# Fitting a minibinder to a mixed surface on an ArsR-type protein

How does a small protein cover a greasy patch that has charges scattered around it? At this site on an HTH ArsR-type domain-containing protein, leucine, isoleucine, valine and proline lie alongside lysine, aspartate and glutamate. A binder has to shield the nonpolar groups from water while leaving each charge either solvated or paired.

The target sequence is: MKKLLVIDNLAQLKSVSDPFRIELLTMLGEKPKTGQNLADELDIPRAKIHYHLNELLKNDIIHVVKTEEKNSIIQKFYAPVAKKVVPNIDLLKYIPDEKKKDSMSYNLNIKEDDLKQFKKDLKNFVKKHSEKKNTKGTDEYKVQLMPLGDDSNDNEG

The starting binder, a helical protein of 63 residues, is: DHVEAVLDYMKFPVIMNIRAGAPADDVLRAVENYLRSVLTPEQTEAVMAEIRETARETLELMQ

Predicted starting complex, target first:
Amino acid sequence: MKKLLVIDNLAQLKSVSDPFRIELLTMLGEKPKTGQNLADELDIPRAKIHYHLNELLKNDIIHVVKTEEKNSIIQKFYAPVAKKVVPNIDLLKYIPDEKKKDSMSYNLNIKEDDLKQFKKDLKNFVKKHSEKKNTKGTDEYKVQLMPLGDDSNDNEG
Amino acid sequence: DHVEAVLDYMKFPVIMNIRAGAPADDVLRAVENYLRSVLTPEQTEAVMAEIRETARETLELMQ
């Protein structure tokens, strides 16, 4: 299980922006469960549970971690792909798909003692390369430094 | 749709902050203030109606 999933598309965002689906994610984060387990625990129709599980599954928020056969019936166990989910703030912008190739994202592992100087250097670097606002022939970009919390180690390669 | 994307984005931090124990009224006020800076008054009210429903559902599920 990854420590963090950063949500970078609107379909994923919509899939997790629902109080009931977040409740399901919390339950699945405690241990892997089947749709029947969730239906029984919540006393909610199986069809409603499977609708929500399918929304999470097709958007890569959860995955099947185990399959069991009981009485010739296949039981799928679901779990979150990551311990935490964070939406990328860039989703607030209307970005056409063809411009997304100009986007970049990096993970930063840095000691707290080094962070203050890093912020200063980043500010100076941005100022050095930035034109005045609304200068003709420029495209606007946003540079952000965002803490990821205690689970900031991302194992994606 | 831009307004829909804003709504979906704001629902997530509303849910997570309320689940983490932030007072719902404080969360709703902060969201409304932000929305008024990026949306028209009519759009803000429409989005806030959905956000209030989201907050209510989140609180109900926590009980």

Every structure and binding effect here is computed, so however reasonable it looks, it remains a prediction.

The binder starts with its first helix lying along the site and its third helix resting on the target's Pro19 and Phe20. Each trial edits the best design so far, called the template, and is compared with it.

## 1. Tyrosine in place of Asp8

With tyrosine in place of Asp8, in the binder's first helix, the modelled interaction gets stronger. The aspartate touches the target's Leu13 and has a backbone hydrogen bond to Ser17. Tyrosine keeps both and also packs against Lys14 and Ser17. Its broad ring probably covers leucine and the hydrocarbon stem of lysine better than a small carboxylate can. Although the binder's His2 loses the target's Tyr94, and its Lys11 slips back from Ser17, Tyr8 enters the template.

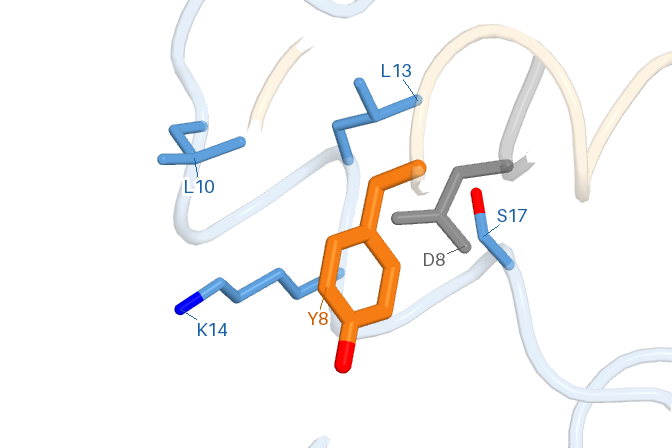
Tyrosine in place of Asp8 near Leu10, Leu13, Lys14 and Ser17, with the old side chain in gray, the new in orange and target residues in blue. Each close-up shows one of several predicted models, with close polar atoms joined by dashes; only those that persist from model to model count as bonds in the text.

## 2. Serine in place of Asp1

Serine in place of Asp1 is predicted to be neutral. Neither residue makes lasting contact with the target from the binder's N-terminal tip, so the lost charge has no evident partner. The template stands.

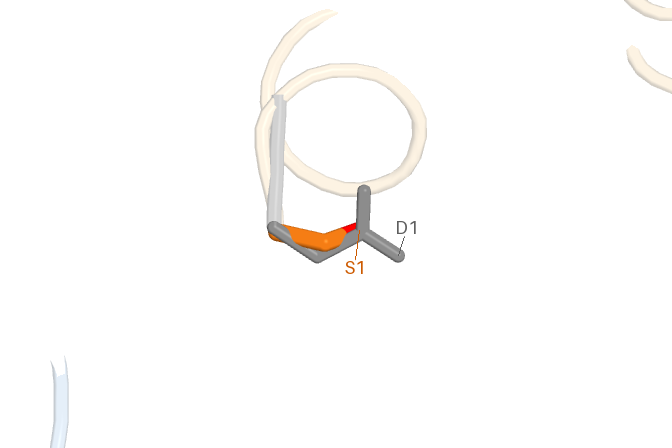
Serine in place of Asp1, with no target residue close enough to draw.

## 3. Arginine in place of Glu45

Putting arginine in place of Glu45, in the binder's third helix, leaves the modelled interaction about the same. Neither side chain engages the target, which may be why even a charge reversal passes unnoticed. Glu45 stays.

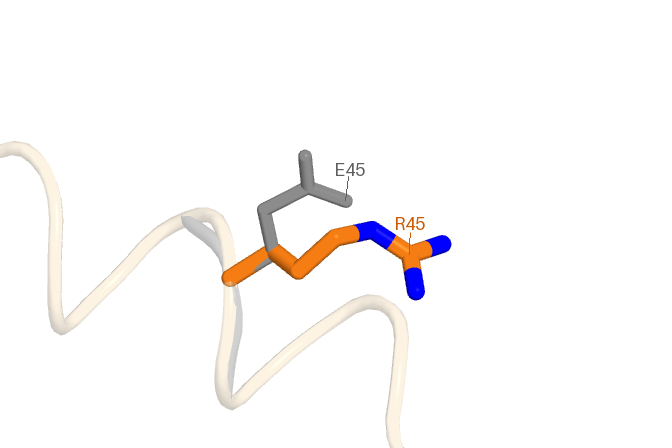
Arginine in place of Glu45, with no target residue near enough to show.

## 4. Alanine in place of Val14

Alanine in place of the binder's Val14 is computed to be neutral. Although it belongs to the first helix, this position has no steady hold on the target with either residue. The binder's His2 regains the target's Tyr94 without a clear benefit, and the template keeps valine.

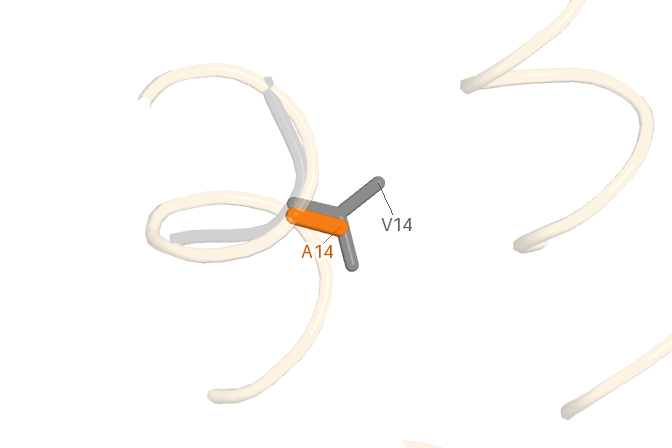
Alanine in place of Val14, with no target residue within drawing range.

## 5. Threonine in place of Arg19, phenylalanine in place of Thr54

Threonine in place of Arg19, together with phenylalanine in place of Thr54, is predicted to be strongly deleterious. In the template, Arg19 of the first helix lies against the target's Ile22, forms a salt bridge with Glu23 and hydrogen-bonds to Thr26. Thr54, in the third helix, rests on the target's Pro19. The variant has no reliable bound arrangement. Lost polar contacts or a crowding ring could be responsible, but the paired edits cannot be separated, and both are dropped.

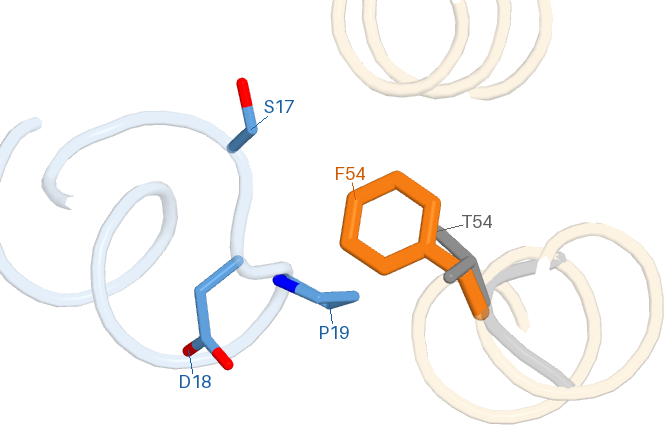
Phenylalanine in place of Thr54, overlaid on the template's pose beside the target's Ser17, Asp18 and Pro19.

## 6. Glutamine in place of Arg19

The modelled interaction gets much weaker with glutamine in place of the binder's Arg19. Glutamine only grazes the target's Pro19, Ile22, Glu23 and Thr26. It can donate hydrogen bonds, but it is shorter and uncharged, so it seems to lack both the reach and the attraction for Glu23 that arginine supplies. Arg19 remains.

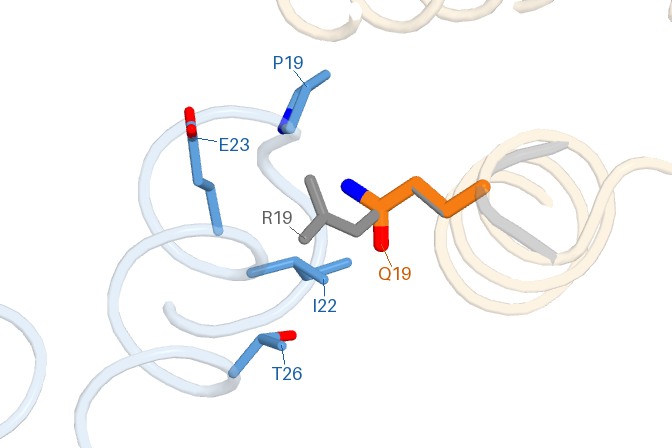
Glutamine in place of Arg19, with the target's Pro19, Ile22, Glu23 and Thr26.

## 7. Phenylalanine in place of Ile15

Phenylalanine in place of Ile15, in the binder's first helix, is computed to be highly unfavorable. Isoleucine nestles against the target's Ser17, Asp18, Pro19 and Ile22, whereas the variant cannot be placed with confidence. Both side chains are hydrophobic, so the likely trouble is fitting a large, flat ring into this space. The edit is discarded.

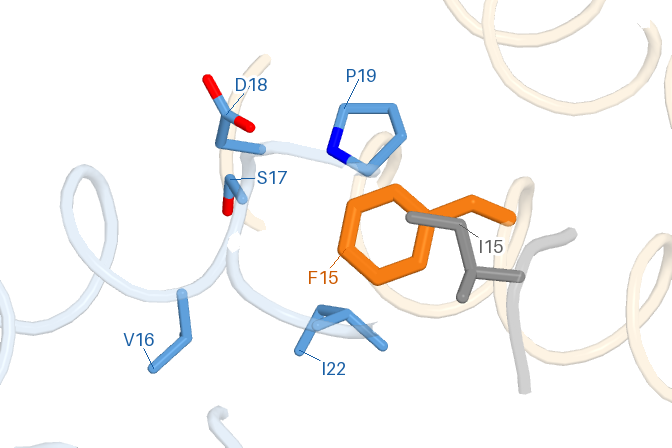
Phenylalanine in place of Ile15, with the target's Val16, Ser17, Asp18, Pro19 and Ile22.

## 8. Tyrosine in place of Thr54

Tyrosine in place of the binder's Thr54 is predicted to be severely deleterious. Threonine's contact with the target's Pro19 gives way to an uncertain docking. Aromatic rings often stack well on proline, but there may be too little room here. That would also fit the phenylalanine of trial 5, though it came with another edit. Thr54 is retained.

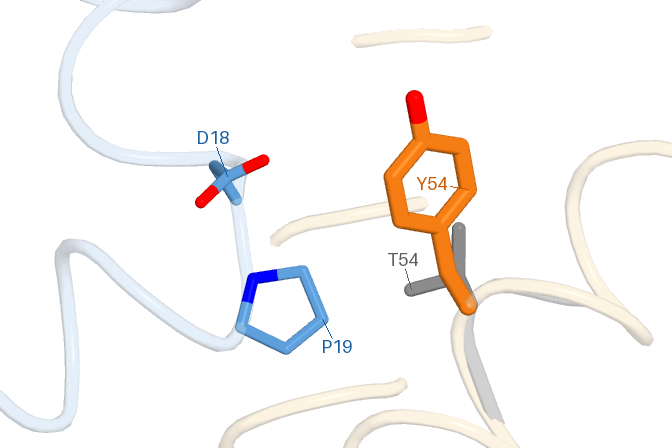
Tyrosine in place of Thr54, laid onto the template's pose near the target's Asp18 and Pro19.

## 9. Glutamate in place of Arg19

With glutamate in place of the binder's Arg19, the modelled interaction gets far weaker. No dependable complex emerges. In the template's arrangement, the edit would replace the salt bridge to the target's Glu23 with neighboring negative charges. Since uncharged glutamine also fares badly, losing arginine's contacts may be damaging even without repulsion. The template is unchanged.

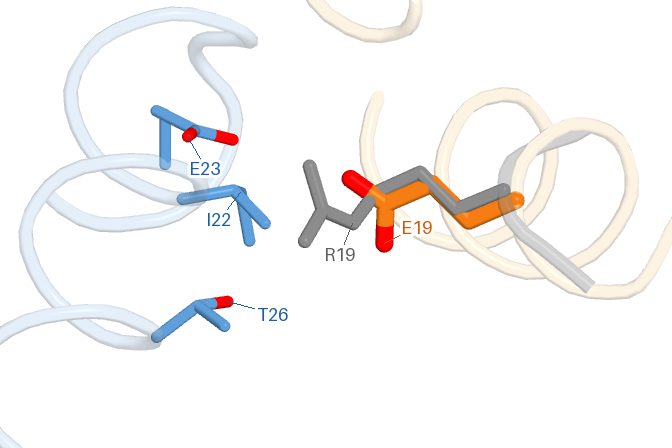
Glutamate in place of Arg19, overlaid on the template's pose with the target's Ile22, Glu23 and Thr26.

## 10. Lysine in place of Ile15

Lysine in place of the binder's Ile15 is computed to be very unfavorable. One might expect it to pair with the target's Asp18, but the variant finds no convincing position on the site. A flexible, charged chain is probably a poor substitute for isoleucine's compact packing on Pro19 and Ile22. Ile15 stays.

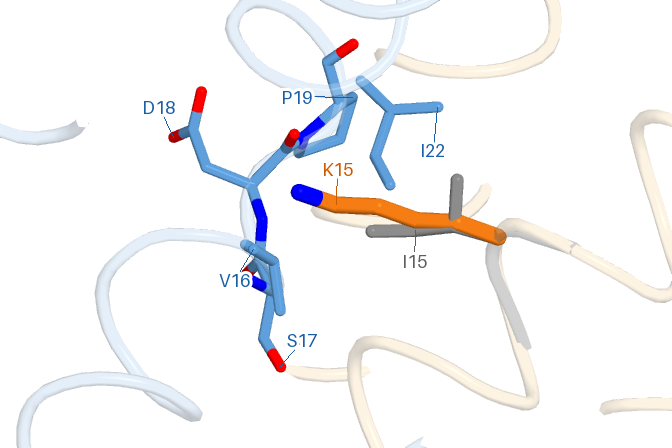
Lysine in place of Ile15, laid onto the template's pose among the target's Val16, Ser17, Asp18, Pro19 and Ile22.

## 11. Leucine in place of Lys11

Leucine in place of Lys11, in the binder's first helix, is predicted to be deleterious. Each residue just brushes the target's Ser17, so the contacts do not explain the decline. The template keeps lysine.

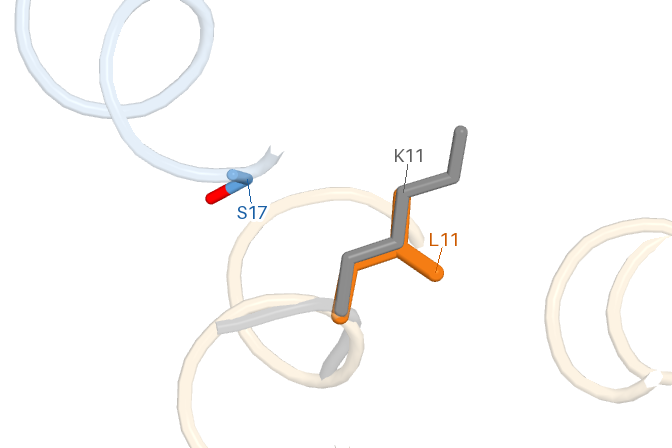
Leucine in place of Lys11, beside the target's Ser17.

## 12. Lysine in place of Tyr8

The modelled interaction gets much weaker when the binder has lysine in place of Tyr8. The ring that covers the target's Leu13, Lys14 and Ser17 is gone, and the binder's placement becomes doubtful. Besides offering less flat surface, the new lysine could be repelled by Lys14. The edit is not kept.

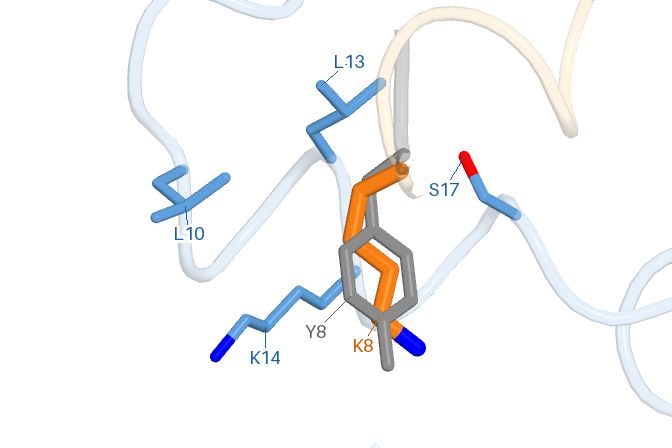
Lysine in place of Tyr8, overlaid on the template's pose with the target's Leu10, Leu13, Lys14 and Ser17.

## 13. Histidine in place of Phe12

Histidine in place of Phe12, in the binder's first helix, is computed to be unfavorable. Phenylalanine sits among the target's Val16, Ile22 and Pro87. Histidine still touches Val16 and Pro87, and adds a hydrogen bond to the Val16 backbone, but loses Ile22. That bond apparently cannot compensate for a smaller, more polar ring in greasy surroundings. Phe12 remains.

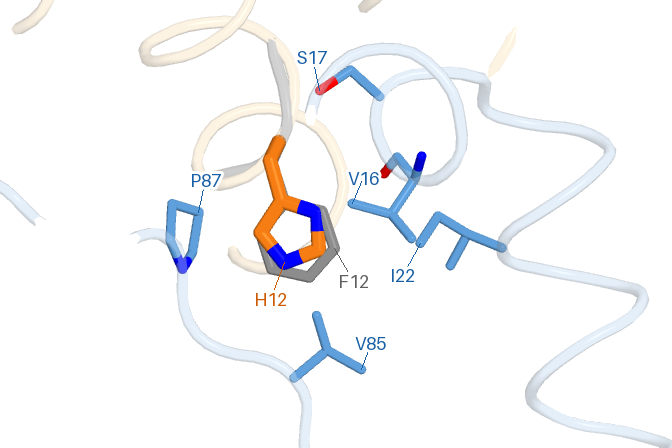
Histidine in place of Phe12, with the target's Val16, Ser17, Ile22, Val85 and Pro87.

## 14. Arginine in place of Tyr8

Arginine in place of the binder's Tyr8 is predicted to be strongly deleterious. As with lysine, no trustworthy bound structure results. Arginine has a flat end group, but it too would bring positive charge toward the target's Lys14 and probably cover Leu13 poorly. The template holds on to tyrosine.

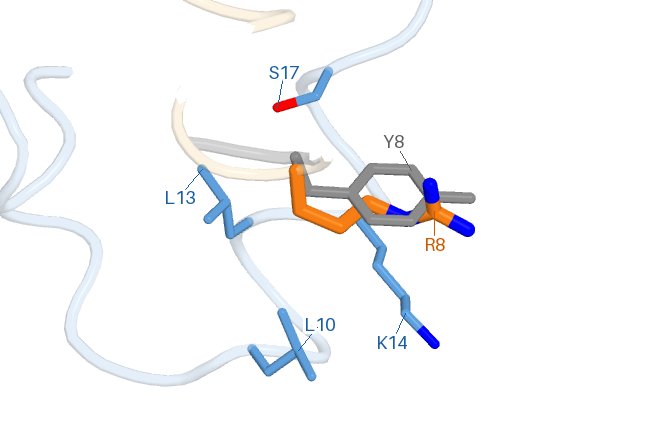
Arginine in place of Tyr8, laid onto the template's pose near the target's Leu10, Leu13, Lys14 and Ser17.

## 15. Leucine in place of Ile15

With leucine in place of the binder's Ile15, the modelled interaction gets far weaker. Leucine still reaches the target's Ser17, Asp18, Pro19 and Ile22, but the binder's Phe12 loses touch with Ile22. These isomers differ only in where they branch. Taken with the phenylalanine and lysine results, this suggests that the position depends on isoleucine's exact shape, and Ile15 is kept.

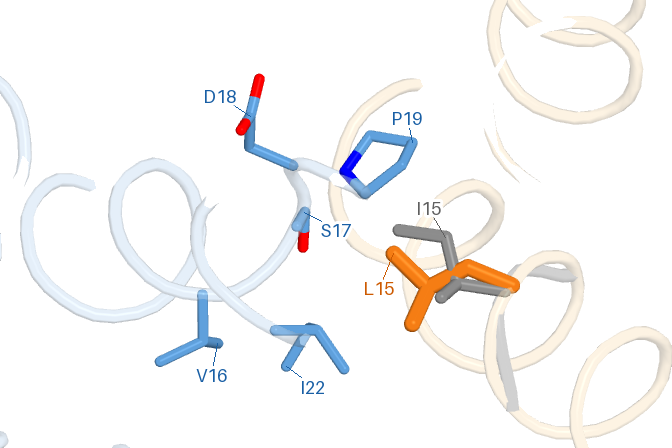
Leucine in place of Ile15, with the target's Val16, Ser17, Asp18, Pro19 and Ile22.

## 16. Glutamate in place of Phe12

Glutamate in place of the binder's Phe12 is computed to be highly unfavorable. The variant's position on the target is uncertain. Burying a carboxylate among the target's Val16, Ile22 and Pro87 would strip away its water without supplying a countercharge, plausibly a harsher version of histidine's problem. The edit is set aside.

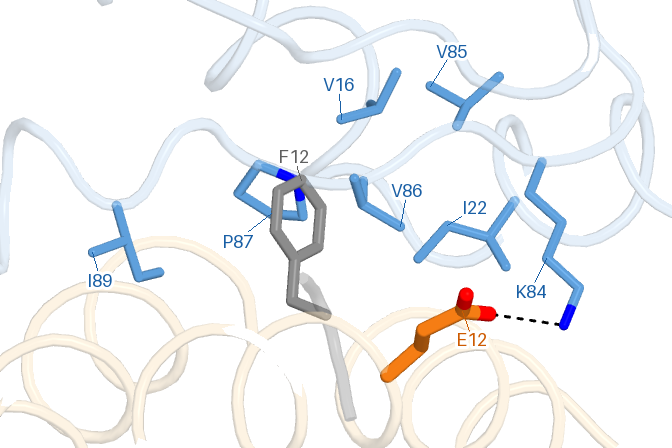
Glutamate in place of Phe12, with the target's Val16, Ile22, Lys84, Val85, Val86, Pro87 and Ile89.

## 17. Serine in place of Asp1, valine in place of Leu35

Serine in place of Asp1, together with valine in place of Leu35 in the binder's second helix, is predicted to be beneficial. Neither position steadily touches the target before or after, but the binder's Glu4 gains packing on the target's Leu10, perhaps through a small shift of the helices. Ser1 alone is neutral in trial 2 and Val35 is untested alone, so the gain could come from valine or from the combination. Both join the template.

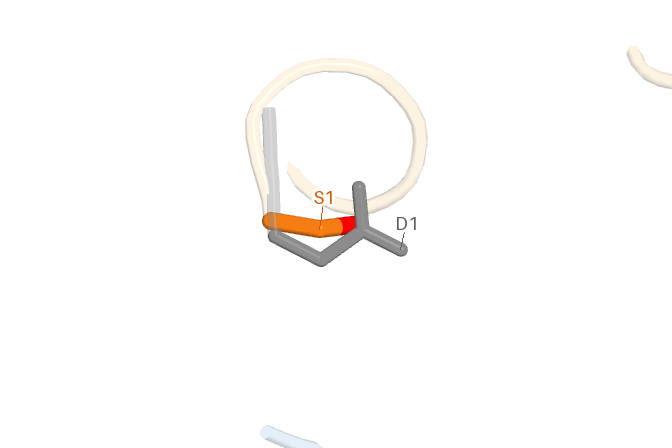
Serine in place of Asp1, with no target residue close enough to appear.

## 18. Tyrosine in place of Pro13

The modelled interaction gets much stronger with tyrosine in place of Pro13, in the binder's first helix. Neither residue has a steady target contact, and the new contacts appear elsewhere. The binder's His2 hydrogen-bonds to the backbone of the target's Leu92 and packs on Tyr94, while Tyr34 of the second helix settles against Leu92.

Proline lacks the amide hydrogen needed for regular helical bonding, so replacing it may let the helix sit better. The tyrosine ring could also help by packing within the binder. Tyr13 is carried forward.

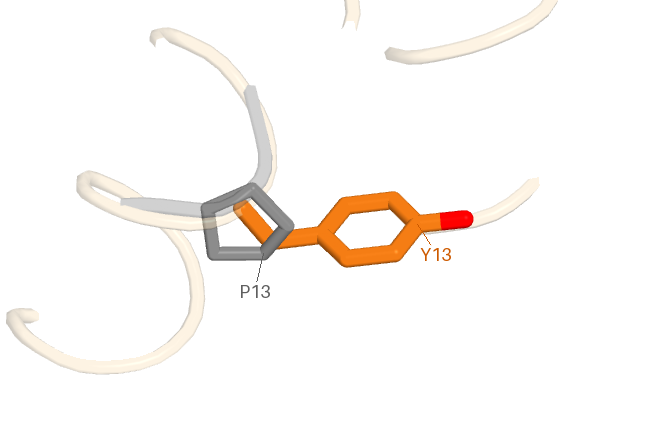
Tyrosine in place of Pro13, with no target residue near enough to draw.

## 19. Isoleucine in place of Val6

Isoleucine in place of Val6, in the binder's first helix, is predicted to be neutral. Both branched side chains lean on the target's Leu92, and the extra carbon seems to add nothing useful. Val6 stays.

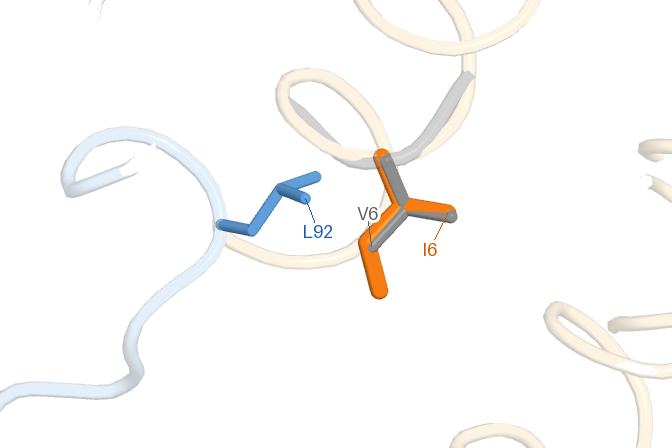
Isoleucine in place of Val6, beside the target's Leu92.

## What the target wants

The best design is the template from trial 18: SHVEAVLYYMKFYVIMNIRAGAPADDVLRAVENYVRSVLTPEQTEAVMAEIRETARETLELMQ

It carries Ser1, Tyr8, Tyr13 and Val35. Its interface is modelled with confidence, and its predicted interaction is far stronger than that of the starting binder.

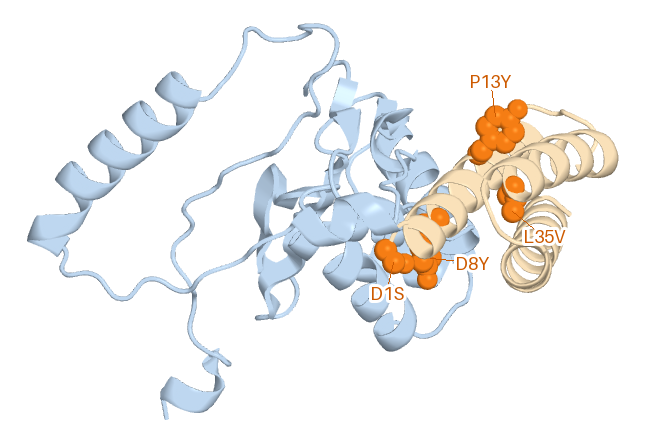
The final complex, with the target in pale blue, the binder in pale orange and side chains that differ from the start as orange spheres.

The predictions favor a first helix with closely matched side chains. On the binder, position 8 prefers tyrosine over the target's Leu13, Lys14 and Ser17. Position 12 prefers a nonpolar ring among Val16, Ile22 and Pro87. Position 15 calls for isoleucine against Pro19 and Ile22, and position 19 for arginine reaching Glu23 and Thr26.

Around these, the binder's Val6, Tyr9 and Tyr34 cover the target's Leu92, with isoleucine serving about as well at position 6. Thr54, Glu57 and Leu61 of the third helix rest on the target's Pro19. Residues without direct contact can matter too, as the computed preference for tyrosine over proline at binder position 13 shows.

The predictions argue against positive charge at binder position 8, polar side chains at 12, leucine at 11 and a bulky ring at 54. They also discourage shorter neutral or acidic replacements for Arg19, and even a swap as modest as leucine for Ile15.